# Helix contacts between a computed minibinder and a DUF1474 family protein

## The target and its site

The target is a DUF1474 family protein from the Terrabacteria group, and the sequence shown may be one domain of it. DUF stands for "domain of unknown function". The binder is a minibinder, a small helical protein. Every structure and outcome below is a structure prediction model's opinion of the interface; none is a laboratory measurement, and whether any of these designs really binds is unknown.

Target sequence: MITKLNDSDFTLNCLRDDVLFELEVIKGKIDDVLTMHVWFGDEMFNQRKLENKEELMRYAYGYNESRIQHEHTTDLLTVYLDQLSDIIKELDEGIKKIDRAHDEIGNGQHNDEQ

Starting binder sequence: SRKELFEKLLEKAAKFLSKDDYDKLEEAIKTSSKSRDVLKAFFELMKKNGVSYFSAFIIALEAMLEVP

This is the structural model for those sequences.
């Protein structure tokens, strides 16, 4: 017996699985950037106060590397938020497609059946 | 993908790491279930090979930027 699946049910299941996979991927990317940022903070800001000239000069010597680290972190988060926006759009458009198909079935365009 | 990230990270690390330490990083990539563990191994091995922590941060972030 061939089981005839409703096209809407198959489409919904595929949408759910695709969106969940993409969300897990982007969450993992954000977790990695956060981990890197936490570790950077632990290395860079392990003192509450800079109390002498030597400590101040050490931070000054690291300024350019810290600026680049900040720039790369910002760039990565920007890219990942764009990717997250695309996933949200995919979900929204997929749900709208399913809702339109249900409305068309429910409105009784049954020229061939009844 | 995570696989592409780890391959890029290994590629970028290759010119800094001894053969033994490169092999350790490659093994960590094969055996770790979490990217955090791979990243931790990367920083430890780069530090062992004389790469500053700041330089290693920039290298890892560049690897992340270079993969989809």
């Amino acid at each position: 017996m061939i089981t005839k699946l409703n096209d809407s049910d198959f489409t919904l299941n595929c949408l759910r699985d695709d969106v969940l996979f993409e969300l897990e991927v982007i969450k993992g990317k954000i977790d990695d950037v956060l981990t890197m940022h936490v570790w950077f903070g632990d290395e860079m800001f392990n003192q509450r106060k800079l109390e002498n000239k030597e400590e101040l000069m050490r931070y000054a010597y690291g300024y350019n590397e810290s600026r680049i680290q900040h720039e790369h972190t910002t760039d990565l988060l920007t890219v990942y938020l764009d990717q997250l926006s695309d996933i949200i759009k995919e979900l929204d458009e997929g749900i709208k497609k399913i809702d339109r198909a249900h409305d068309e079935i429910g409105n009784g365009q049954h020229n061939d059946e009844q | 993908s995570r696989k592409e990230l780890f391959e890029k990270l290994l590629e970028k690390a290759a010119k800094f790491l001894s053969k033994d330490d490169y092999d350790k990083l490659e093994e960590a990539i094969k055996t770790s279930s979490k990217s955090r563990d791979v990243l931790k191994a990367f920083f430890e091995l780069m530090k062992k090979n004389g790469v500053s922590y700041f330089s290693a941060f920039i290298i890892a972030l560049e690897a992340m930027l270079e993969v989809p």

The target's site lies on helices and draws on two stretches of its sequence. The first runs from Lys29 to Glu43 and includes Asp32, Met36, Trp39 and Phe40. The second runs from Glu65 to Gln83 and includes Ile68, Gln69, His72, Leu76 and Val79. Greasy and aromatic residues thus sit among charged and polar ones.

In the starting model, the binder meets this surface mainly with helices 3 and 4. Leu39 and Phe43 on helix 3 lie against the target's Met36 and Trp39, while Ser35 hydrogen-bonds to Asp32. Helix 4 supplies a longer row, from Tyr53 to Leu65. Arg2 on helix 1 and Pro68 at the chain end touch the edges.

## The chain end and helix 4

The sequence containing P68Y is predicted to bind the target more loosely. Pro68 sits in the loop at the binder's end, where its backbone hydrogen-bonds to the target's Lys29. The model cannot settle on a position for Tyr68, so that bond is no longer assured. A bulky aromatic ring may suit this edge less than compact proline. The starting design remains the running best.

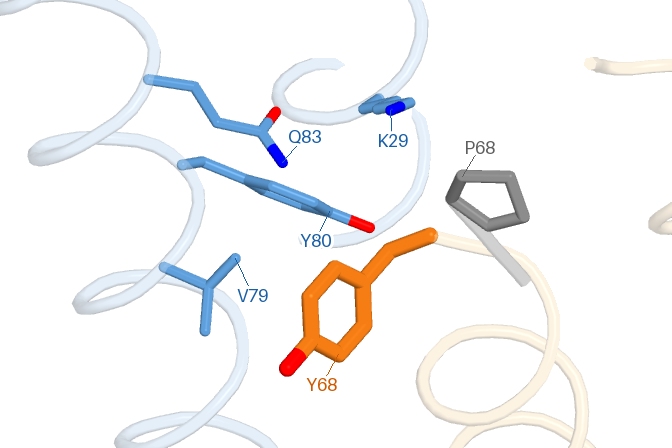
Close-up of P68Y, with the old side chain in gray, the new one in orange and target residues Lys29, Val79, Tyr80 and Gln83 in blue. Only one of the repeated predictions is pictured each time, with dashes for its possible hydrogen bonds; the text counts only contacts that most of the models share.

I58Y and M64I, made together, likely disfavor complex formation. Both positions are on helix 4: Ile58 packs against the target's Glu65 and Ile68, and Met64 against Asp32, Met36 and Leu76. Neither replacement is placed with confidence. Isoleucine is stiffer than methionine and tyrosine is larger than isoleucine, so either could fit poorly, but the pair cannot be separated. The running best is unchanged.

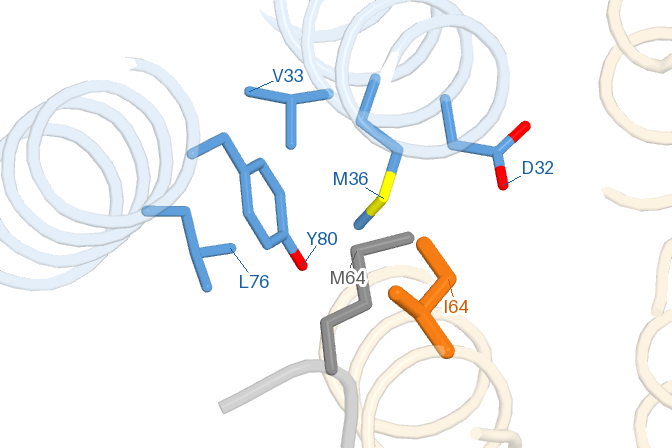
Close-up of M64I, with target residues Asp32, Val33, Met36, Leu76 and Tyr80.

Against the running best, F6Y with E62D likely ties on binding. Phe6 on helix 1 has no lasting contact with the target, and Tyr6 only grazes Asp32. Glu62 on helix 4 touches His72 lightly, a contact that the shorter Asp62 does not keep. The whole pose shifts, and Leu39 trades Met36 and Trp39 for Asp32 and Thr35. Both edited positions are marginal to the interface, which may be why little changes. The edits are not carried forward.

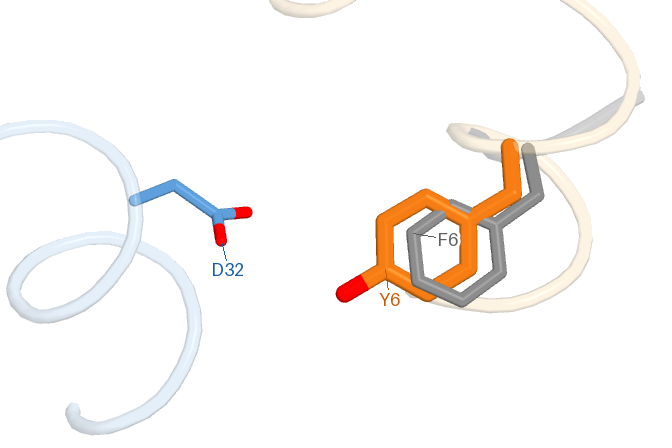
Close-up of F6Y, with the old binder laid onto the new pose and target residue Asp32 shown.

## Helix 3 and the middle of the interface

Due to R36G, the interaction is predicted to be undermined. Arg36 on helix 3 lies against the target's Trp39. Glycine has no side chain to offer that broad aromatic surface, and the model is unsure of this position's placement. Loss of the packing is a likely reason for the result. The running best keeps Arg36.

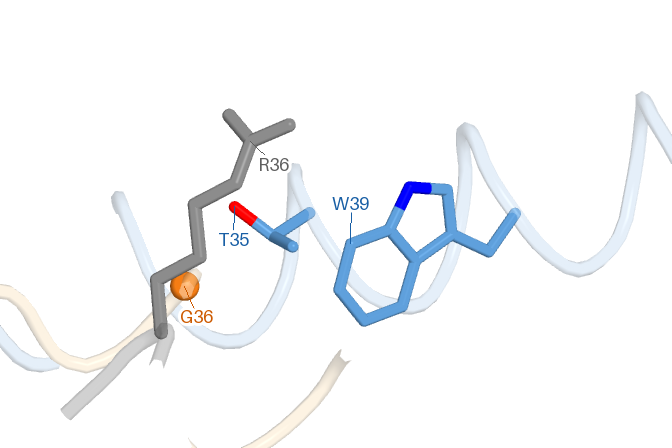
Close-up of R36G, with target residues Thr35 and Trp39.

The hydrophobic-to-charged edit M64K in the binder is expected to weaken binding to the target. Met64 on helix 4 nestles among the target's Asp32, Met36 and Leu76. The lysine has no reliable predicted position. Its positive charge could in principle suit Asp32, but it is probably a poor match for greasy Met36 and Leu76. Met64 stays in the running best.

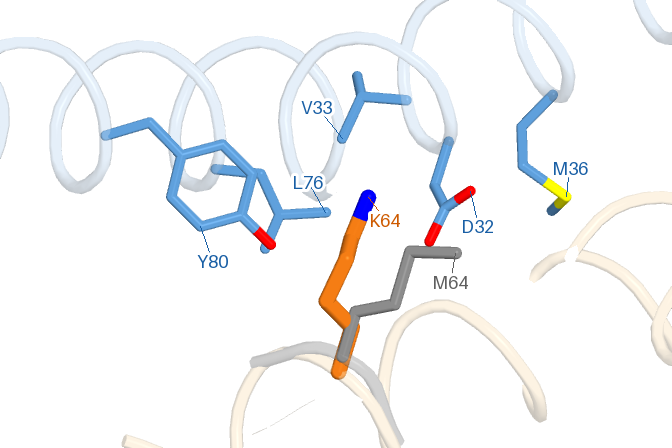
Close-up of M64K, with the mutant laid onto the earlier design's pose and target residues Asp32, Val33, Met36, Leu76 and Tyr80.

The binder is altered by L39Y. Its grip on the target is thereby loosened, according to the prediction. Leu39 on helix 3 packs against the target's Met36 and Trp39, and the model finds no dependable place for Tyr39. The new side chain is larger and carries a polar hydroxyl, either of which may sit badly where a compact greasy one was. The running best is still the starting design.

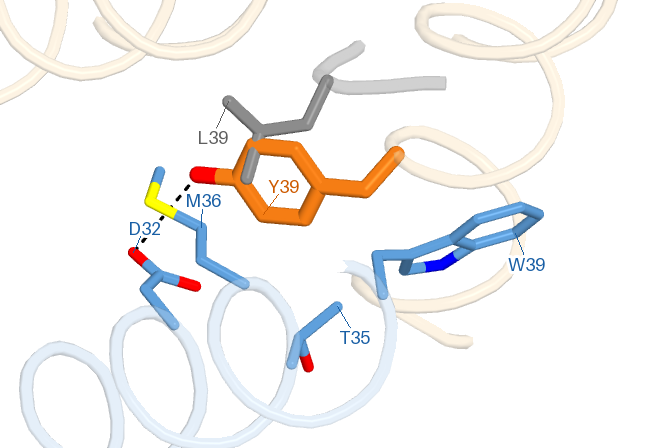
Close-up of L39Y, with target residues Asp32, Thr35, Met36 and Trp39.

## Along helix 4 to the chain end

The sequence containing F54P and L61M is predicted to bind the target more tightly. On helix 4, Phe54 packs against the target's Phe40, Met44 and Glu65; Pro54 keeps only Glu65. Leu61 packs against Met36, Gln69, His72 and Leu76; Met61 gives up Gln69 and gains Thr73. Elsewhere Arg2 reaches Lys29, Leu39 reaches Asp32 and Pro68 reaches Val79. Methionine's flexibility may help it adapt to this mixed surface, though the share of each edit is unknown. This mutant becomes the running best.

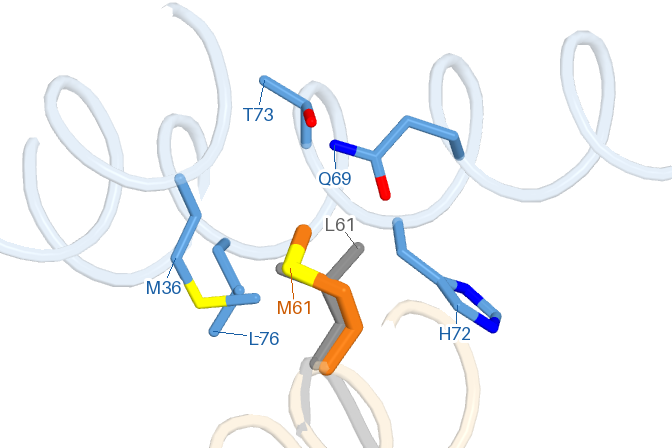
Close-up of L61M, with target residues Met36, Gln69, His72, Thr73 and Leu76.

Y53F and P68A, introduced together, likely disfavor complex formation. Tyr53, early in helix 4, packs against the target's Glu43; Phe53 also takes in Trp39 and Phe40. At the chain end, Pro68 packs on Val79 and its backbone bonds to Lys29, whereas the backbone of Ala68 bonds to Gln83 instead. Arg2 also loses Lys29. The changes around Lys29 may outweigh the added aromatic packing, but the edits are not isolated. Neither is kept.

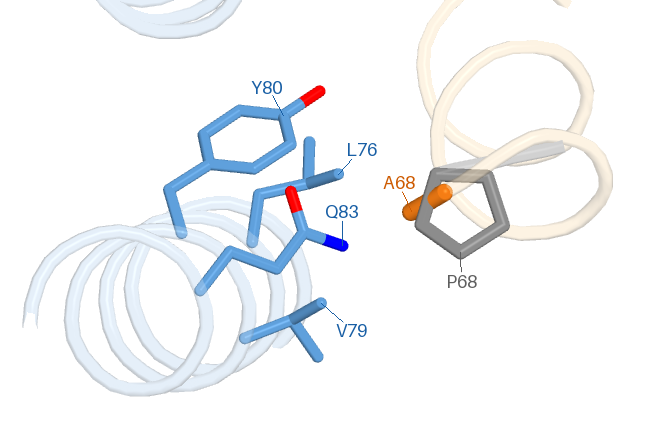
Close-up of P68A, with target residues Leu76, Val79, Tyr80 and Gln83.

Against the running best, Y53D with M64V likely loses on binding, and by a wide margin. Tyr53 packs against the target's Glu43, and Met64 against Met36 and Leu76. Neither new side chain is placed with any certainty. Aspartate brings a negative charge close to the like-charged Glu43, and valine is shorter than methionine, so both edits could plausibly do harm. The running best does not change.

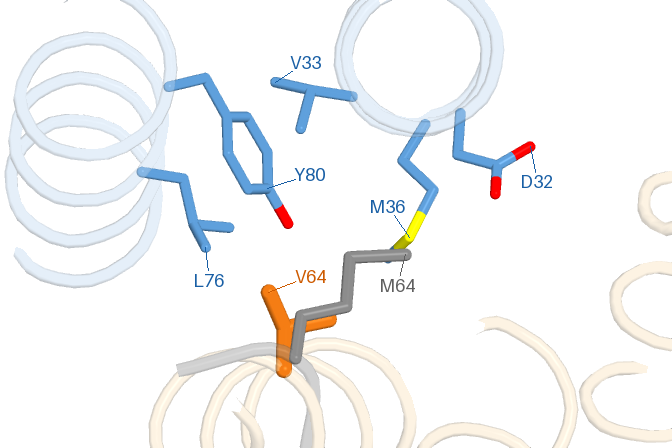
Close-up of M64V, with the mutant laid onto the earlier design's pose and target residues Asp32, Val33, Met36, Leu76 and Tyr80.

Due to I58L and L65F, the interaction is predicted to be severely undermined. Ile58 packs on the target's Glu65 and Ile68; further along helix 4, Leu65 packs on His72, Asp75 and Leu76. Both replacements are greasy, yet the model trusts neither position. Shape may therefore matter here as well as greasiness, with phenylalanine the larger change in size. Ile58 and Leu65 remain in the running best.

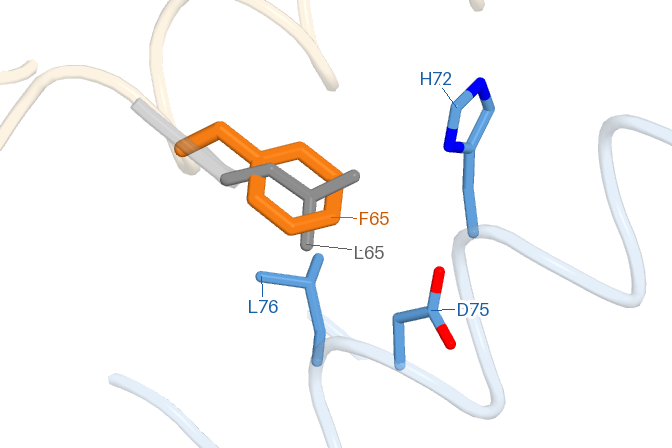
Close-up of L65F, with target residues His72, Asp75 and Leu76.

## Helix 3 and helix 1

The aromatic-to-aliphatic edit F43L in the binder is predicted to strengthen binding to the target. Leu43 on helix 3 packs against the same target residues as Phe43 did, Met36 and Trp39. Met64 gains Asp32 and Val33, while Leu39 loses Trp39, Ala60 loses Met36 and Met61 loses Leu76. The smaller side chain may ease the packing around it, but the contacts alone do not settle the matter. F43L is carried forward in the new running best.

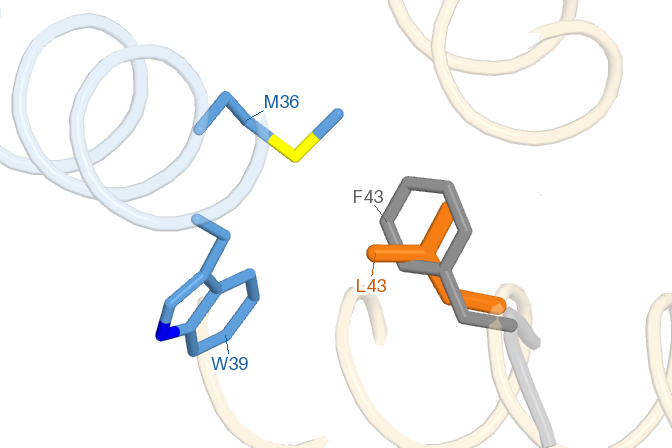
Close-up of F43L, with target residues Met36 and Trp39.

The binder is altered by R2M and A60L. Its grip on the target is thereby greatly loosened, the model predicts. Arg2 on helix 1 packs on the target's Lys29 and forms a salt bridge with Asp32; uncharged Met2 cannot form that bridge and keeps no steady contact. On helix 4, Leu60 packs on Met36, which Ala60 only brushes, while Leu43 and Phe57 lose Met36. The lost charge pairing is a plausible cause, but A60L may contribute. Both edits are dropped.

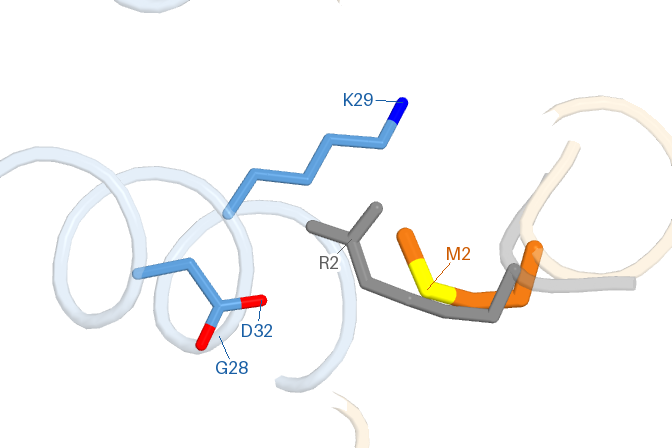
Close-up of R2M, with target residues Gly28, Lys29 and Asp32.

## The centre and ends of helix 4

The sequence containing M61Q is predicted to bind the target more tightly. Met61, midway along helix 4, packs on the target's His72 and Thr73. The Gln61 side chain hydrogen-bonds to the backbone of Gln69 and to His72 and Thr73, and also packs on Gln69, His72 and Leu76. A polar side chain that can still pack probably suits this polar patch. The mutant becomes the running best, with Gln61 in place.

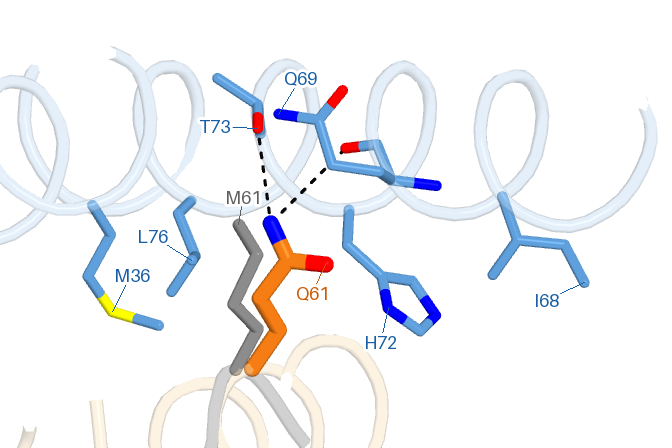
Close-up of M61Q, with target residues Met36, Ile68, Gln69, His72, Thr73 and Leu76.

F57I and P68A, taken together, likely leave complex formation unaffected. Phe57 on helix 4 packs on the target's Met36, Phe40 and Gln69; Ile57 exchanges Gln69 for Trp39. Ala68 again has its backbone bonded to Gln83 rather than Lys29 and loses Val79. Arg2 gives up Lys29 and Asp32, while Pro54 gains Phe40 and Glu43. These gains and losses may roughly cancel. The running best retains Phe57 and Pro68.

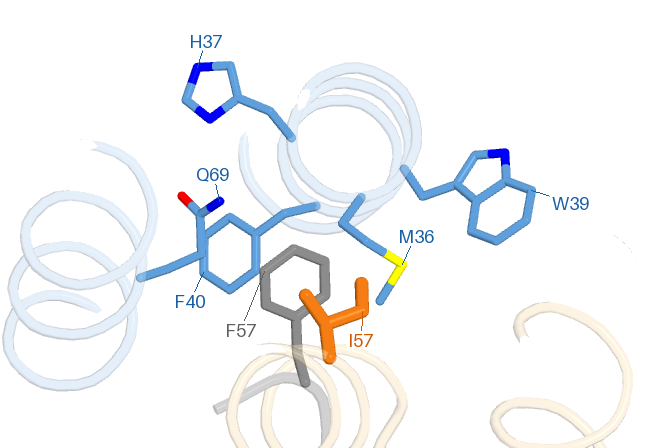
Close-up of F57I, with target residues Met36, His37, Trp39, Phe40 and Gln69.

Against the running best, S1T with Y53W likely wins on binding. Thr1, at the start of the chain, merely grazes the target's Lys29, where Ser1 has no steady contact. On helix 4, Tyr53 packs on Phe40 and Glu43, and Trp53 on Trp39 and Glu43. Tryptophan offers a larger aromatic surface that still has a polar group, a plausible advantage, although S1T is not tested apart. Both edits enter the new running best.

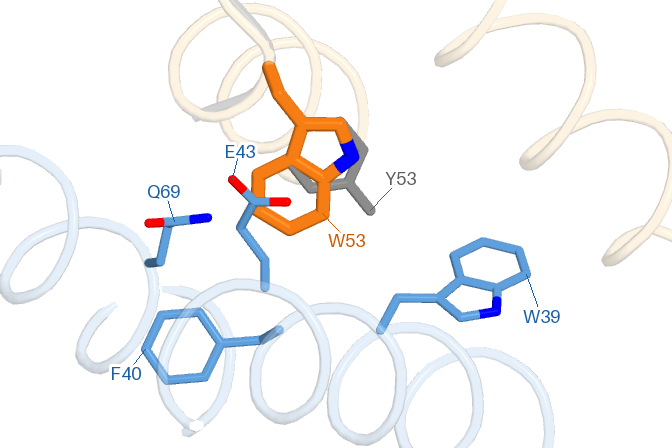
Close-up of Y53W, with target residues Trp39, Phe40, Glu43 and Gln69.

Due to R36H and I58Y, the interaction is predicted to be badly undermined. Arg36 on helix 3 lightly touches the target's Asp32, Thr35 and Trp39; His36 packs on Thr35 alone. On helix 4, Tyr58 keeps Ile68 and adds His72 but loses Glu65 and Gln69. Leu39 and Trp53 both lose Trp39, and Gln61 loses its bond to the Gln69 backbone. Tyrosine's size may disturb its neighbors, though R36H could share the blame. Neither edit is retained.

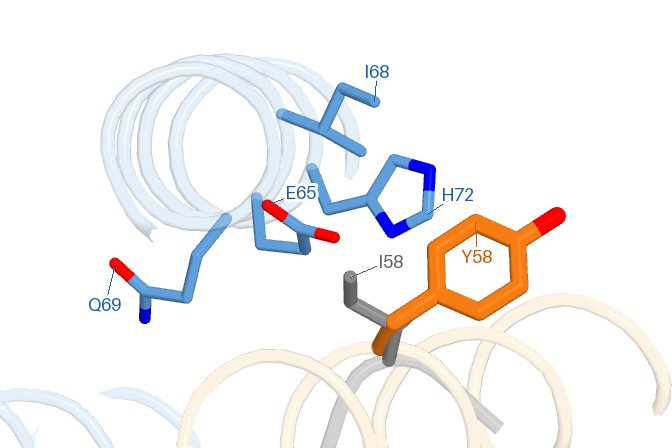
Close-up of I58Y, with target residues Glu65, Ile68, Gln69 and His72.

The proline-to-methionine edit P68M in the binder is expected to weaken binding to the target. At the chain end, Pro68 packs on the target's Val79; Met68 keeps that contact and adds Tyr80. Ile58, meanwhile, loses Gln69. The new contact would suggest a gain, so the contacts do not explain the result. Pro68 stays.

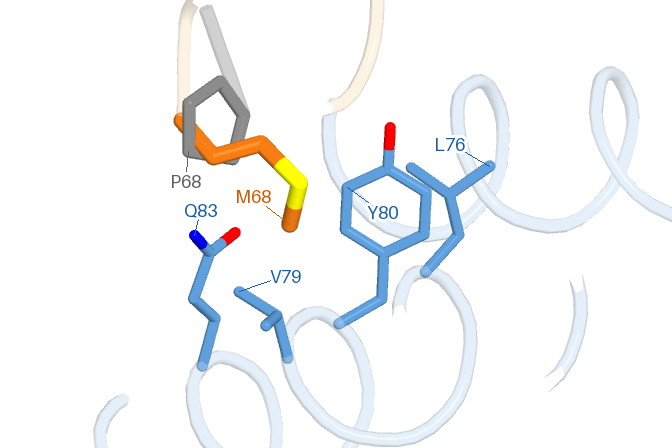
Close-up of P68M, with target residues Leu76, Val79, Tyr80 and Gln83.

## The final complex

The overall best is the mutant that added S1T and Y53W to the earlier F54P, F43L and position 61 edits, the last of which ends as glutamine. It is predicted to bind far better than the starting design, and the model is confident of its interface.

Final binder sequence: TRKELFEKLLEKAAKFLSKDDYDKLEEAIKTSSKSRDVLKAFLELMKKNGVSWPSAFIIAQEAMLEVP

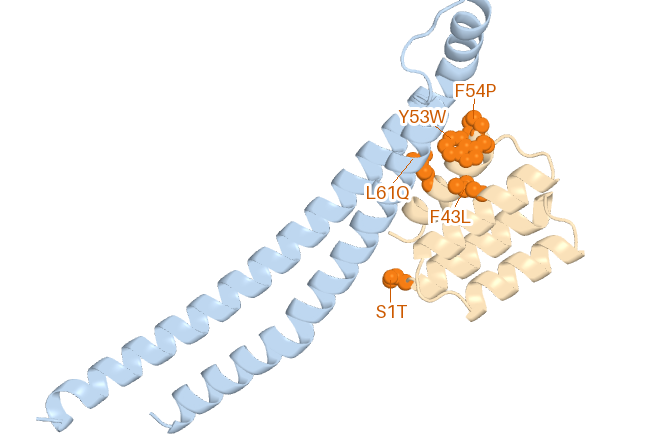
The whole final complex, with the target in pale blue, the binder in pale orange and the side chains that differ from the start as orange spheres.

## What this target wants from a binder

The predictions favor a greasy core flanked by well-placed polar contacts. On helix 3, leucine is favored at positions 39 and 43, facing the target's Met36 and Trp39. On helix 4, Met64 serves the region around Asp32, Met36 and Leu76; lysine alone is predicted to be worse there, and isoleucine and valine fare poorly in paired edits. Ile58 and Leu65 also appear best left alone, though their replacements were never tested singly.

Glutamine is favored at position 61, where it can both bond and pack near Gln69, His72 and Thr73. Tryptophan looks promising at position 53, beside Trp39 and Glu43, while aspartate there belongs to a much weaker pair. Arg2 offers a charge partner for Asp32, and Arg36 is worth keeping near Trp39, since glycine alone is predicted to weaken binding.

At the chain end, proline is favored over tyrosine or methionine, while alanine's effect is unclear. Position 57 seems more tolerant, and proline at 54 is acceptable within a successful pair. The predictions advise against placing a lysine in the greasy pocket, emptying the contact with Trp39, or assuming that a larger side chain with more contacts must bind better.